Mutating a minibinder against an abalone Fh15-like protein

The binder covered a surface of the Haliotis fatty acid-binding protein Fh15-like where helices meet a beta sheet, with greasy side chains bordered by polar ones and an exposed strand edge. All structures and binding outcomes here were computed, not measured.

Target: MEKFNGKWELVPELYENLEAFSEKMGVTKEEVEMLRNAIMITTIKIEGNKQHMTLEYKGQPMKQELYFTEGEPLEYKGIEGSKMTSDYKWNGDRIAEKHKAEKEGTTKEWNVERYIEGEMLVAKSTKDDVSMIYKMKKI

Starting binder, 82 residues: MIRIDFSFLFLYFLIQRALRRLVEDSDDENAWYELSGLYDSSRGEVVFEIRSNVDFTAEDVSKVLADDGISLPLSLKLRRPQ

Modelled complex:
């Protein structure tokens, strides 16, 4: 799990299937363009069963802090008013995540699997039968 | 939406668009704004701090967002330091 520790920068050219997954999730084309033009920076610190994650975006002075414990679902308010539940588990050499968003009687569920491939941190996000990939390099 | 990190990014850009509209409406060619944000999900707190040389309020920003159909959650704070 310590192999995930460090500071990671998204490589926008390495998205796979972003548009199809975004359509499945109800993300607009305008929002997809914002994603493609954004450079996410993630700092990960795992100690035992606890994880501190900091998310930033290059050129945008914004920061998000997340703290979670393996196997303890984190319930929080999504910025758009949804009730969020996120559950993180260590699965061998991978991080397995289950996410649920509830808003106005609608529930959306998706999964994320994170792993190291070569020197890249890879995230595979899946809803139903549609998946996307994004990749981050260590900095 | 997709992930908590992407929702924060989308809201940042929506607020930035509202700020740009308010600055453009001022007709001051030297107008500027700065926007920064902090989201601590463990506390459920979202704070956006706004700096500008244009005389608008945080409520003016909220009104522009509301006209676009965007309601800010009660835990989100828009601040204008003096």
């Amino acid at each position: 799990m310590e192999k995930f520790n460090g500071k990671w920068e998204l490589v926008p050219e390495l998205y796979e299937n972003l548009e199809a997954f975004s359509e499945k999730m109800g993300v607009t084309k305008e929002e997809v363009e914002m994603l493609r033009n954004a450079i996410m920076i993630t700092t990960i610190k795992i100690e035992g069963n606890k994880q501190h994650m900091t998310l930033e975006y290059k050129g945008q002075p914004m920061k998000q802090e997340l703290y979670f414990t393996e196997g303890e679902p984190l319930e929080y308010k999504g910025i758009e008013g949804s009730k969020m539940t996120s559950d993180y588990k260590w699965n061998g050499d991978r991080i397995a995540e289950k996410h649920k968003a509830e808003k106005e009687g609608t529930t959306k569920e998706w999964n994320v699997e994170r792993y190291i491939e070569g020197e890249m941190l890879v995230a595979k996000s899946t809803k139903d039968d549609v998946s996307m990939i994004y990749k981050m390099k260590k900095i | 939406m997709i992930r908590i990190d992407f929702s924060f990014l989308f809201l940042y850009f929506l607020i930035q668009r509202a700020l740009r509209r308010l600055v453009e409406d001022s007709d001051d060619e030297n107008a500027w704004y700065e926007l920064s944000g902090l989201y601590d999900s463990s506390r459920g707190e979202v704070v956006f701090e706004i700096r500008s040389n244009v005389d608008f309020t945080a409520e003016d920003v909220s009104k522009v967002l509301a006209d676009d159909g965007i309601s800010l959650p009660l835990s989100l704070k828009l601040r204008r330091p003096q």

The binder's first helix laid Phe6, Phe8, Leu9 and Phe10 against the target, while its first strand paired with the backbone of target Pro61, Lys63 and Glu65. Each design was compared with the best so far, called the reference. Mutations always refer to the binder.

L9M+F10N underperformed the starting sequence in silico, with no reliable binding arrangement. Leu9 had nestled among target Leu35, Ala38, Tyr57 and Met62, and Phe10 against target Val27, Glu31, Met34 and Leu35. A small polar asparagine probably suited that greasy patch poorly.

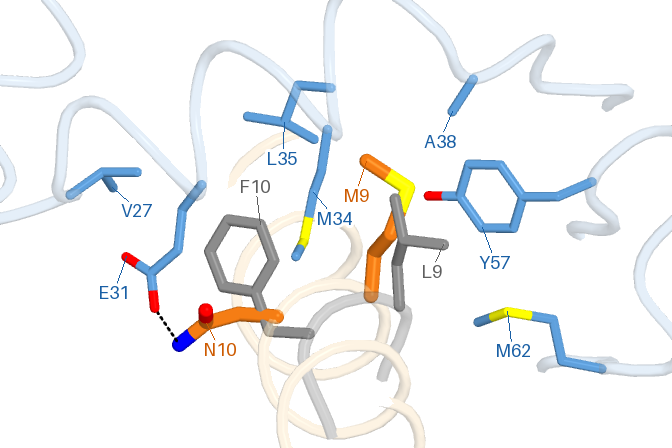
L9M+F10N near target Met34, Leu35 and Tyr57, with old side chains gray, new ones orange and target residues blue. Dashes in these pictures mark polar contacts in a single prediction; the description keeps to bonds found in a majority of the models.

I2N+I4P+R21K+S41P was predicted to impair binding severely, and its placement was uncertain. Ile4 had touched target Leu66 and Tyr76, and Ser41 had paired with the backbone of target Glu65. Proline lacks a backbone NH, so it may have disrupted that pairing.

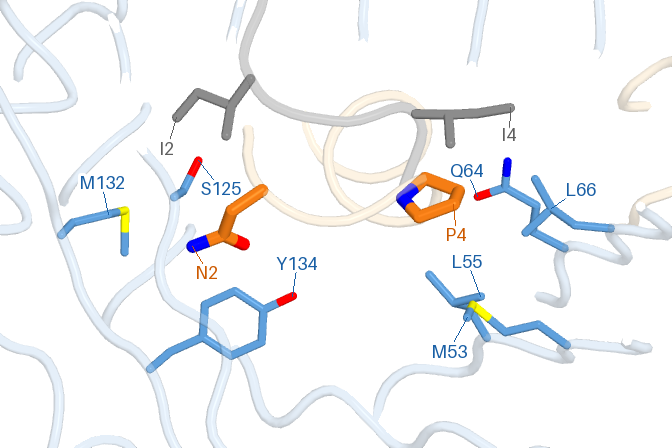
I2N+I4P laid onto the earlier design's pose, near target Met53, Leu55 and Leu66.

F8W+L38V+Y39Q underperformed in silico and could not be placed reliably. Phe8 and Tyr39 had both contacted target Gln64 and Ile79, while Leu38 lay against target Lys63. Enlarging one ring and removing the other may have spoiled their fit.

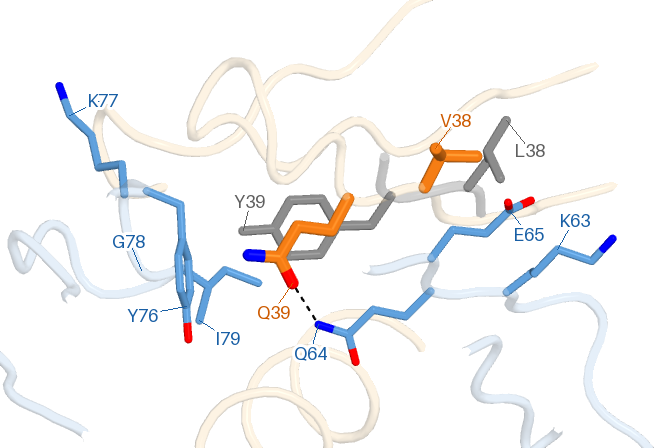
Y39Q+L38V beside target Lys63, Gln64 and Ile79.

With M1V+F6E+F8R+F10W, binding was predicted to be badly impaired, and no dependable complex emerged. Phe6 had contacted target Leu35, and Phe8 target Met62 and Ile79. Putting charges against those hydrophobic partners was a likely cost.

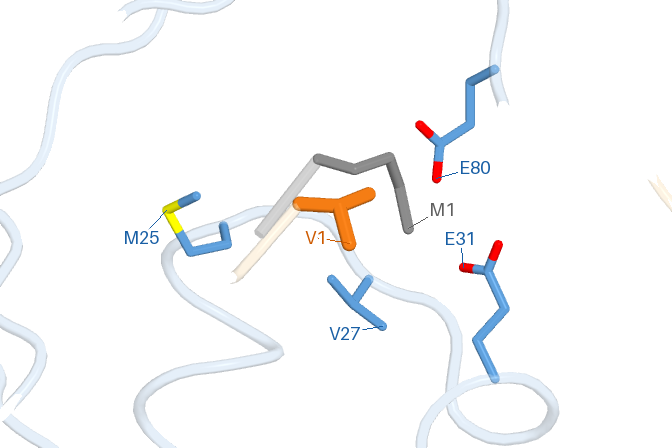
M1V with target Met25, Val27, Glu31 and Glu80.

F8M+Y12R+L38M+S41A also underperformed heavily in silico, leaving the binding mode unresolved. It removed the rings of Phe8 and Tyr12, both of which had rested on target Met62. Flexible replacements may have covered that methionine less well.

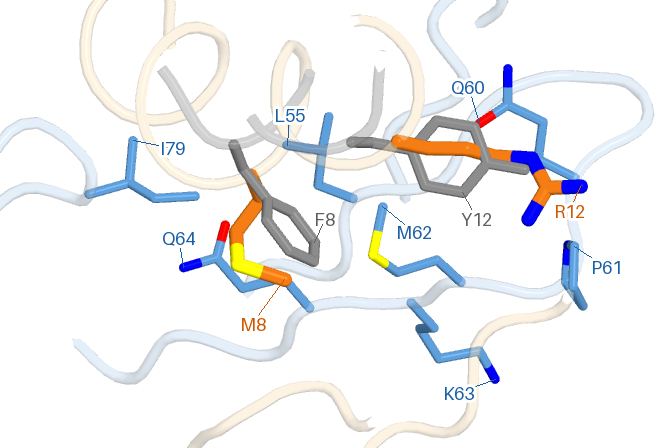
F8M+Y12R around target Gln60, Met62 and Gln64.

G37A+S42N was predicted to improve binding greatly and became the reference. Ala37 kept glycine's backbone hydrogen bonds to target Pro61 and Lys63 and added contact with target Met62. Ser42 had only grazed the target, whereas Asn42 lay against target Tyr67 and bonded to its backbone. Binder Ser7 also gained a hydrogen bond to target Glu80. The pair plausibly secured both ends of the strand, though neither was tested alone.

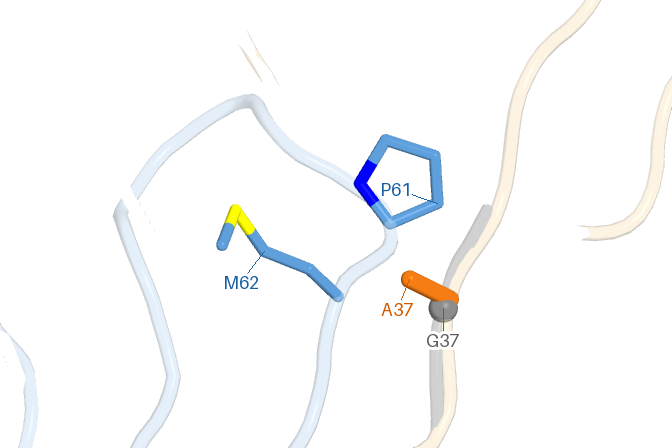
G37A beside target Pro61 and Met62.

L9I+L11M+L38P+N42H underperformed the new reference by a wide margin in silico, without a trustworthy pose. It altered Leu9 and Leu11, the latter a partner of target Ile79, and replaced the asparagine bonded to target Tyr67. Proline within the paired strand was another plausible liability.

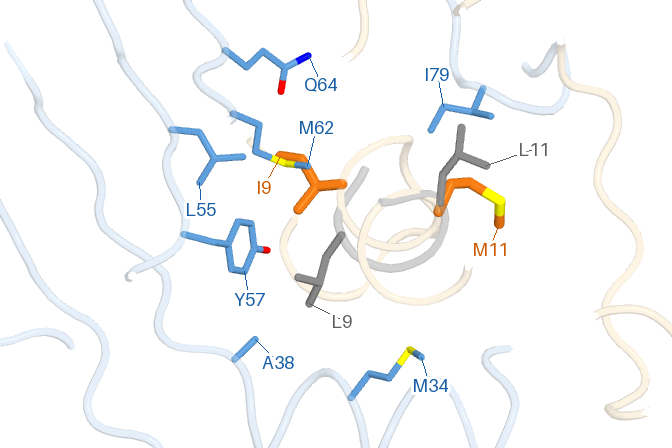
L9I+L11M near target Tyr57, Met62 and Ile79.

F6L+Y39S+S41V outperformed the reference in silico and was carried forward. Leu6 kept phenylalanine's contacts with target Val27 and Leu35. Ser39 gave up tyrosine's reach to target Lys77 and Ile79 but held the strand pairing and hydrogen-bonded to target Gln64. Val41 lost serine's side-chain hydrogen bonds, kept the backbone pairing, and extended its contacts from target Leu66 to Tyr76. That hydrophobic fit may have outweighed the losses, which included Ala37's contact with target Met62.

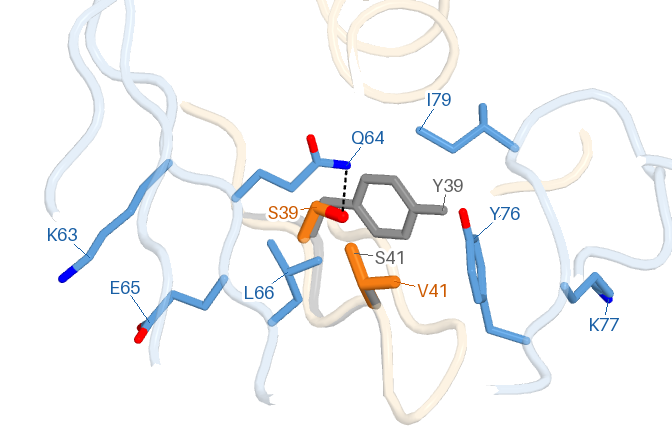
Y39S+S41V among target Gln64, Glu65, Leu66 and Tyr76.

M1S+L6F+S39R+S71T was predicted to impair binding sharply, and no reliable complex formed. Met1 had touched target Met53, and Ser39 had bonded to target Gln64. Since earlier references accommodated Phe6, the long, charged Arg39 seemed a likelier problem.

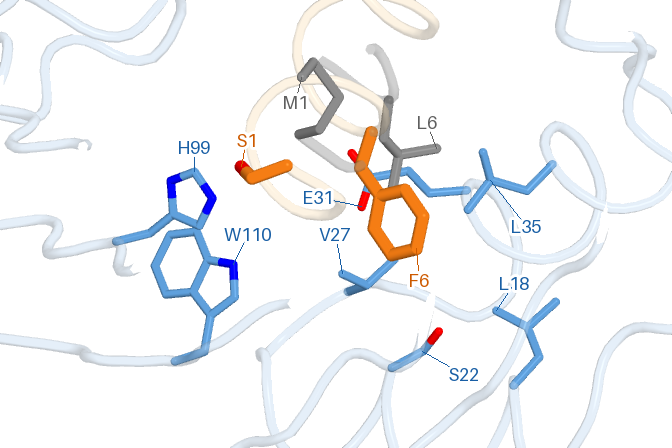
M1S+L6F with target Val27, Leu35 and Trp110.

R3W+I4E+Y12M+N42S greatly underperformed in silico, with uncertain placement. Arg3 had contacted target Met25 and Trp110, and Ile4 target Tyr76. Besides adding bulk and charge there, the design removed the side chains hydrogen-bonded to target Gln60 and Tyr67, so several losses may have combined.

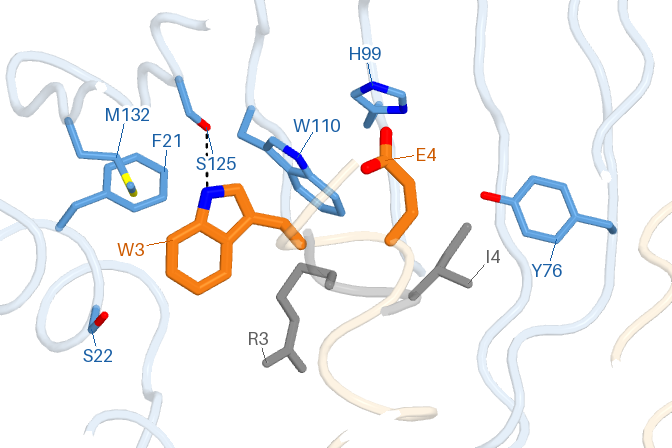
R3W+I4E near target Phe21, Tyr76 and Trp110.

For L6F+L9N+F10I+S39D, the prediction was severely impaired binding and no settled pose. Polar Asn9 replaced a leucine surrounded by target Met34, Ala38, Tyr57 and Met62, probably a poor exchange. Position 10 also lost its ring beside target Met34, and position 39 gained a charge beside target Gln64.

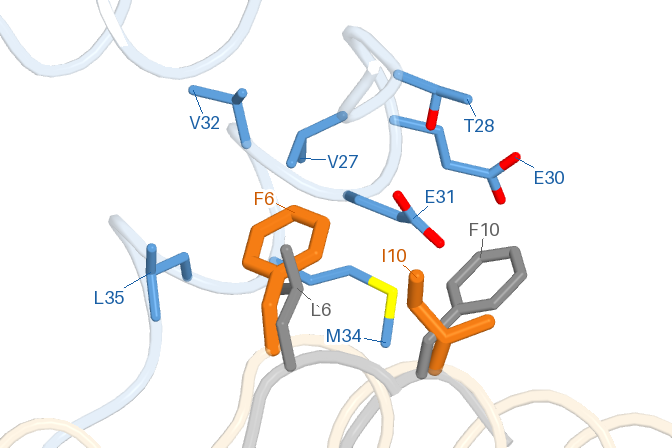
L6F+F10I laid onto the earlier design's pose, near target Val27, Met34 and Leu35.

Y12F+S39Y+V41T+G44Y roughly matched the reference in silico and was not kept. Phe12 lost the hydrogen bond to target Gln60 but stayed on target Met62. Tyr39 reached target Ile79 again, Thr41 bonded to target Gln64 while still touching Leu66 and Tyr76, and Tyr44 met target Lys77. With the strand pairing intact, gains and losses may have cancelled.

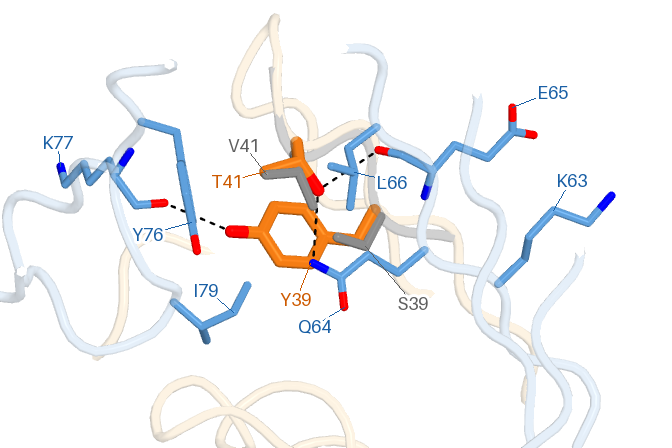
S39Y+V41T among target Gln64, Leu66, Tyr76 and Ile79.

D5E+L6F+F8L+V41P was predicted to impair binding substantially. Unlike the loosely engaged Asp5, Glu5 formed a salt bridge with target Arg114 and a hydrogen bond to target Tyr134, while Phe6 reached target Met40 and Tyr57. However, Leu8 kept only target Ile79, losing Met62, Lys63 and Gln64, and Pro41 lost the backbone bond to target Glu65. Those losses along the strand probably mattered more.

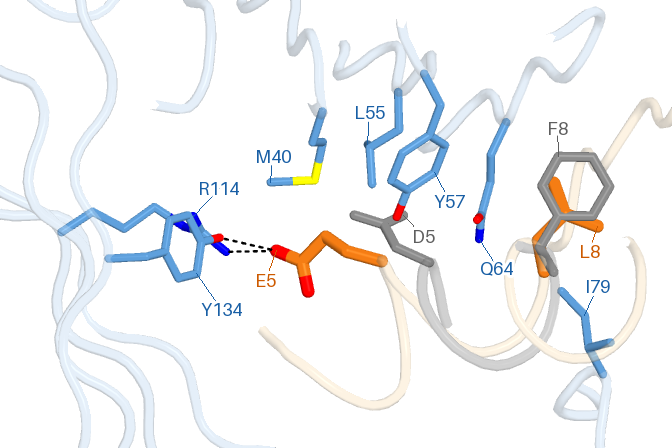
D5E+F8L with target Tyr57, Ile79, Arg114 and Tyr134.

M1S+R3S left predicted binding about unchanged, so the reference stood. Ser1 lost methionine's contact with target Met53, and Ser3 traded target Met25 and Trp110 for Leu55. Neither original side chain appeared essential.

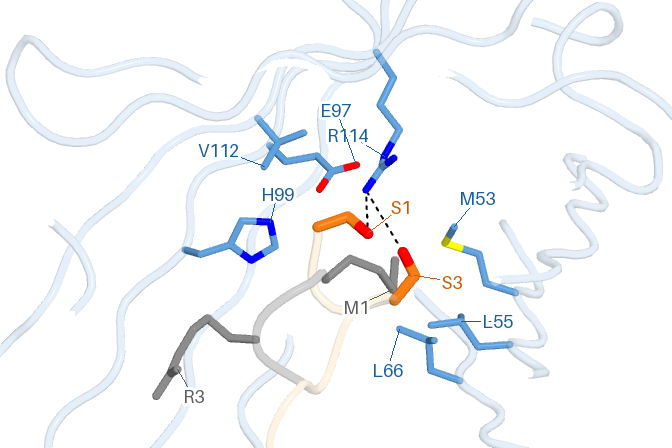
M1S+R3S near target Met53, Leu55 and Arg114.

S36R+L74P likewise tied in silico and was set aside. Arg36 touched target Pro61 just as serine had, and position 74 stayed clear of the target. Binder Leu14 and Pro73 gained contacts while Phe13 and Leu38 lost some, with no evident net benefit.

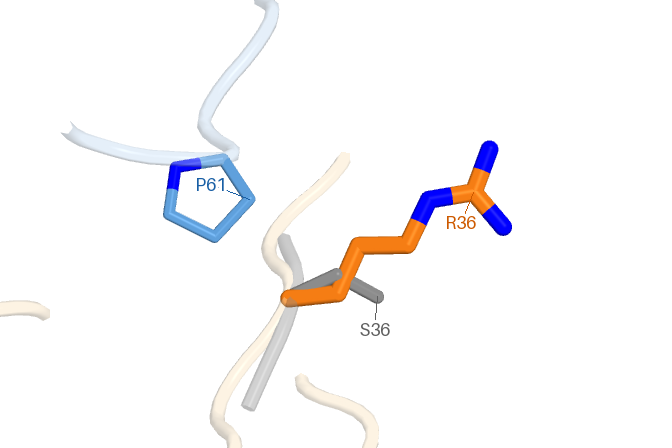
S36R beside target Pro61.

I2M+Q16K+G44S+V46S was predicted to improve binding and became the reference. Met2 kept target Met132 and exchanged Tyr134 for Phe21. Lys16 hydrogen-bonded to target Gln60, which glutamine had only brushed. Ser44 bonded to the backbone of target Lys77, where glycine had made no lasting contact, and Ser46 retained valine's contact with target Ile79. The added polar bonds may explain the gain, but no mutation was isolated.

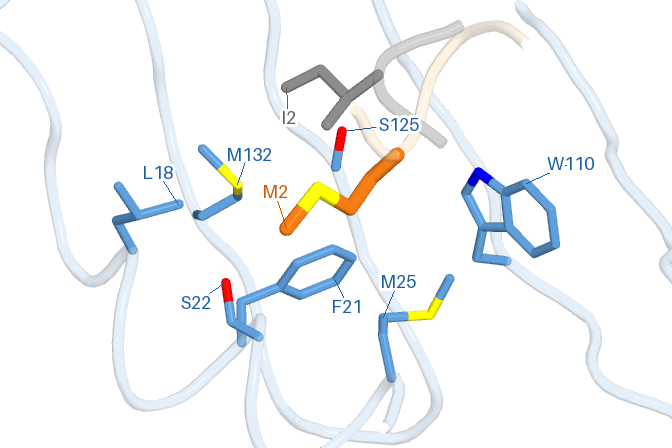
I2M among target Leu18, Phe21 and Met132.

L9I+L14N+S44L+L72R underperformed markedly in silico and yielded no credible pose. Leu14 had covered target Met34, Leu72 had touched target Glu80, and Leu44 could not supply serine's hydroxyl near target Lys77. Isoleucine, branched close to the backbone, may also have fitted Leu9's site poorly.

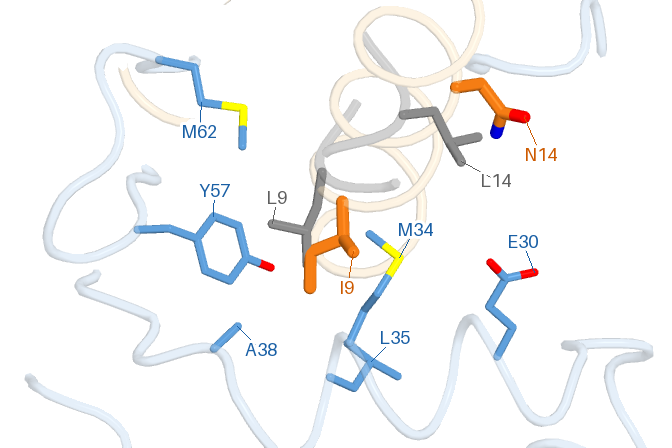
L9I+L14N near target Met34, Tyr57 and Met62.

The best design overall carried G37A+S42N, F6L+Y39S+S41V and I2M+Q16K+G44S+V46S. It far outperformed the start in silico, with a confidently predicted interface.

Best design: MMRIDLSFLFLYFLIKRALRRLVEDSDDENAWYELSALSDVNRSESVFEIRSNVDFTAEDVSKVLADDGISLPLSLKLRRPQ

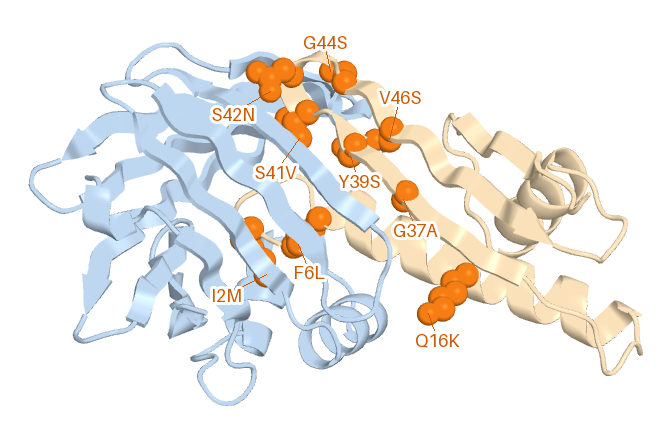
The whole final complex, with the target pale blue, the binder pale orange and side chains differing from the start as orange spheres.

The predictions favored a hydrophobic helix face beside an intact paired strand. On the binder, that meant Phe8 against target Met62 through Gln64, Leu9 against target Ala38, Tyr57 and Met62, Phe10 against target Met34, and a ring at position 12, with hydrophobic Ile4 and Leu6 nearby. Every design changing position 4, 8, 9 or 10 underperformed in silico, though always with accompanying mutations.

Along the target's strand edge, the predictions favored Ala37, serine or tyrosine at 39, and valine or threonine at 41 facing target Leu66 and Tyr76. Around this core, they favored hydrogen-bonding side chains: Asn42 for target Tyr67, Ser44 for target Lys77 and Lys16 for target Gln60, with Arg17 paired to target Glu30. Binder positions 1, 3 and 36 tolerated some change. The patterns to avoid were proline at 38 or 41, charge at 39, and polar or charged replacements on the helix's hydrophobic face.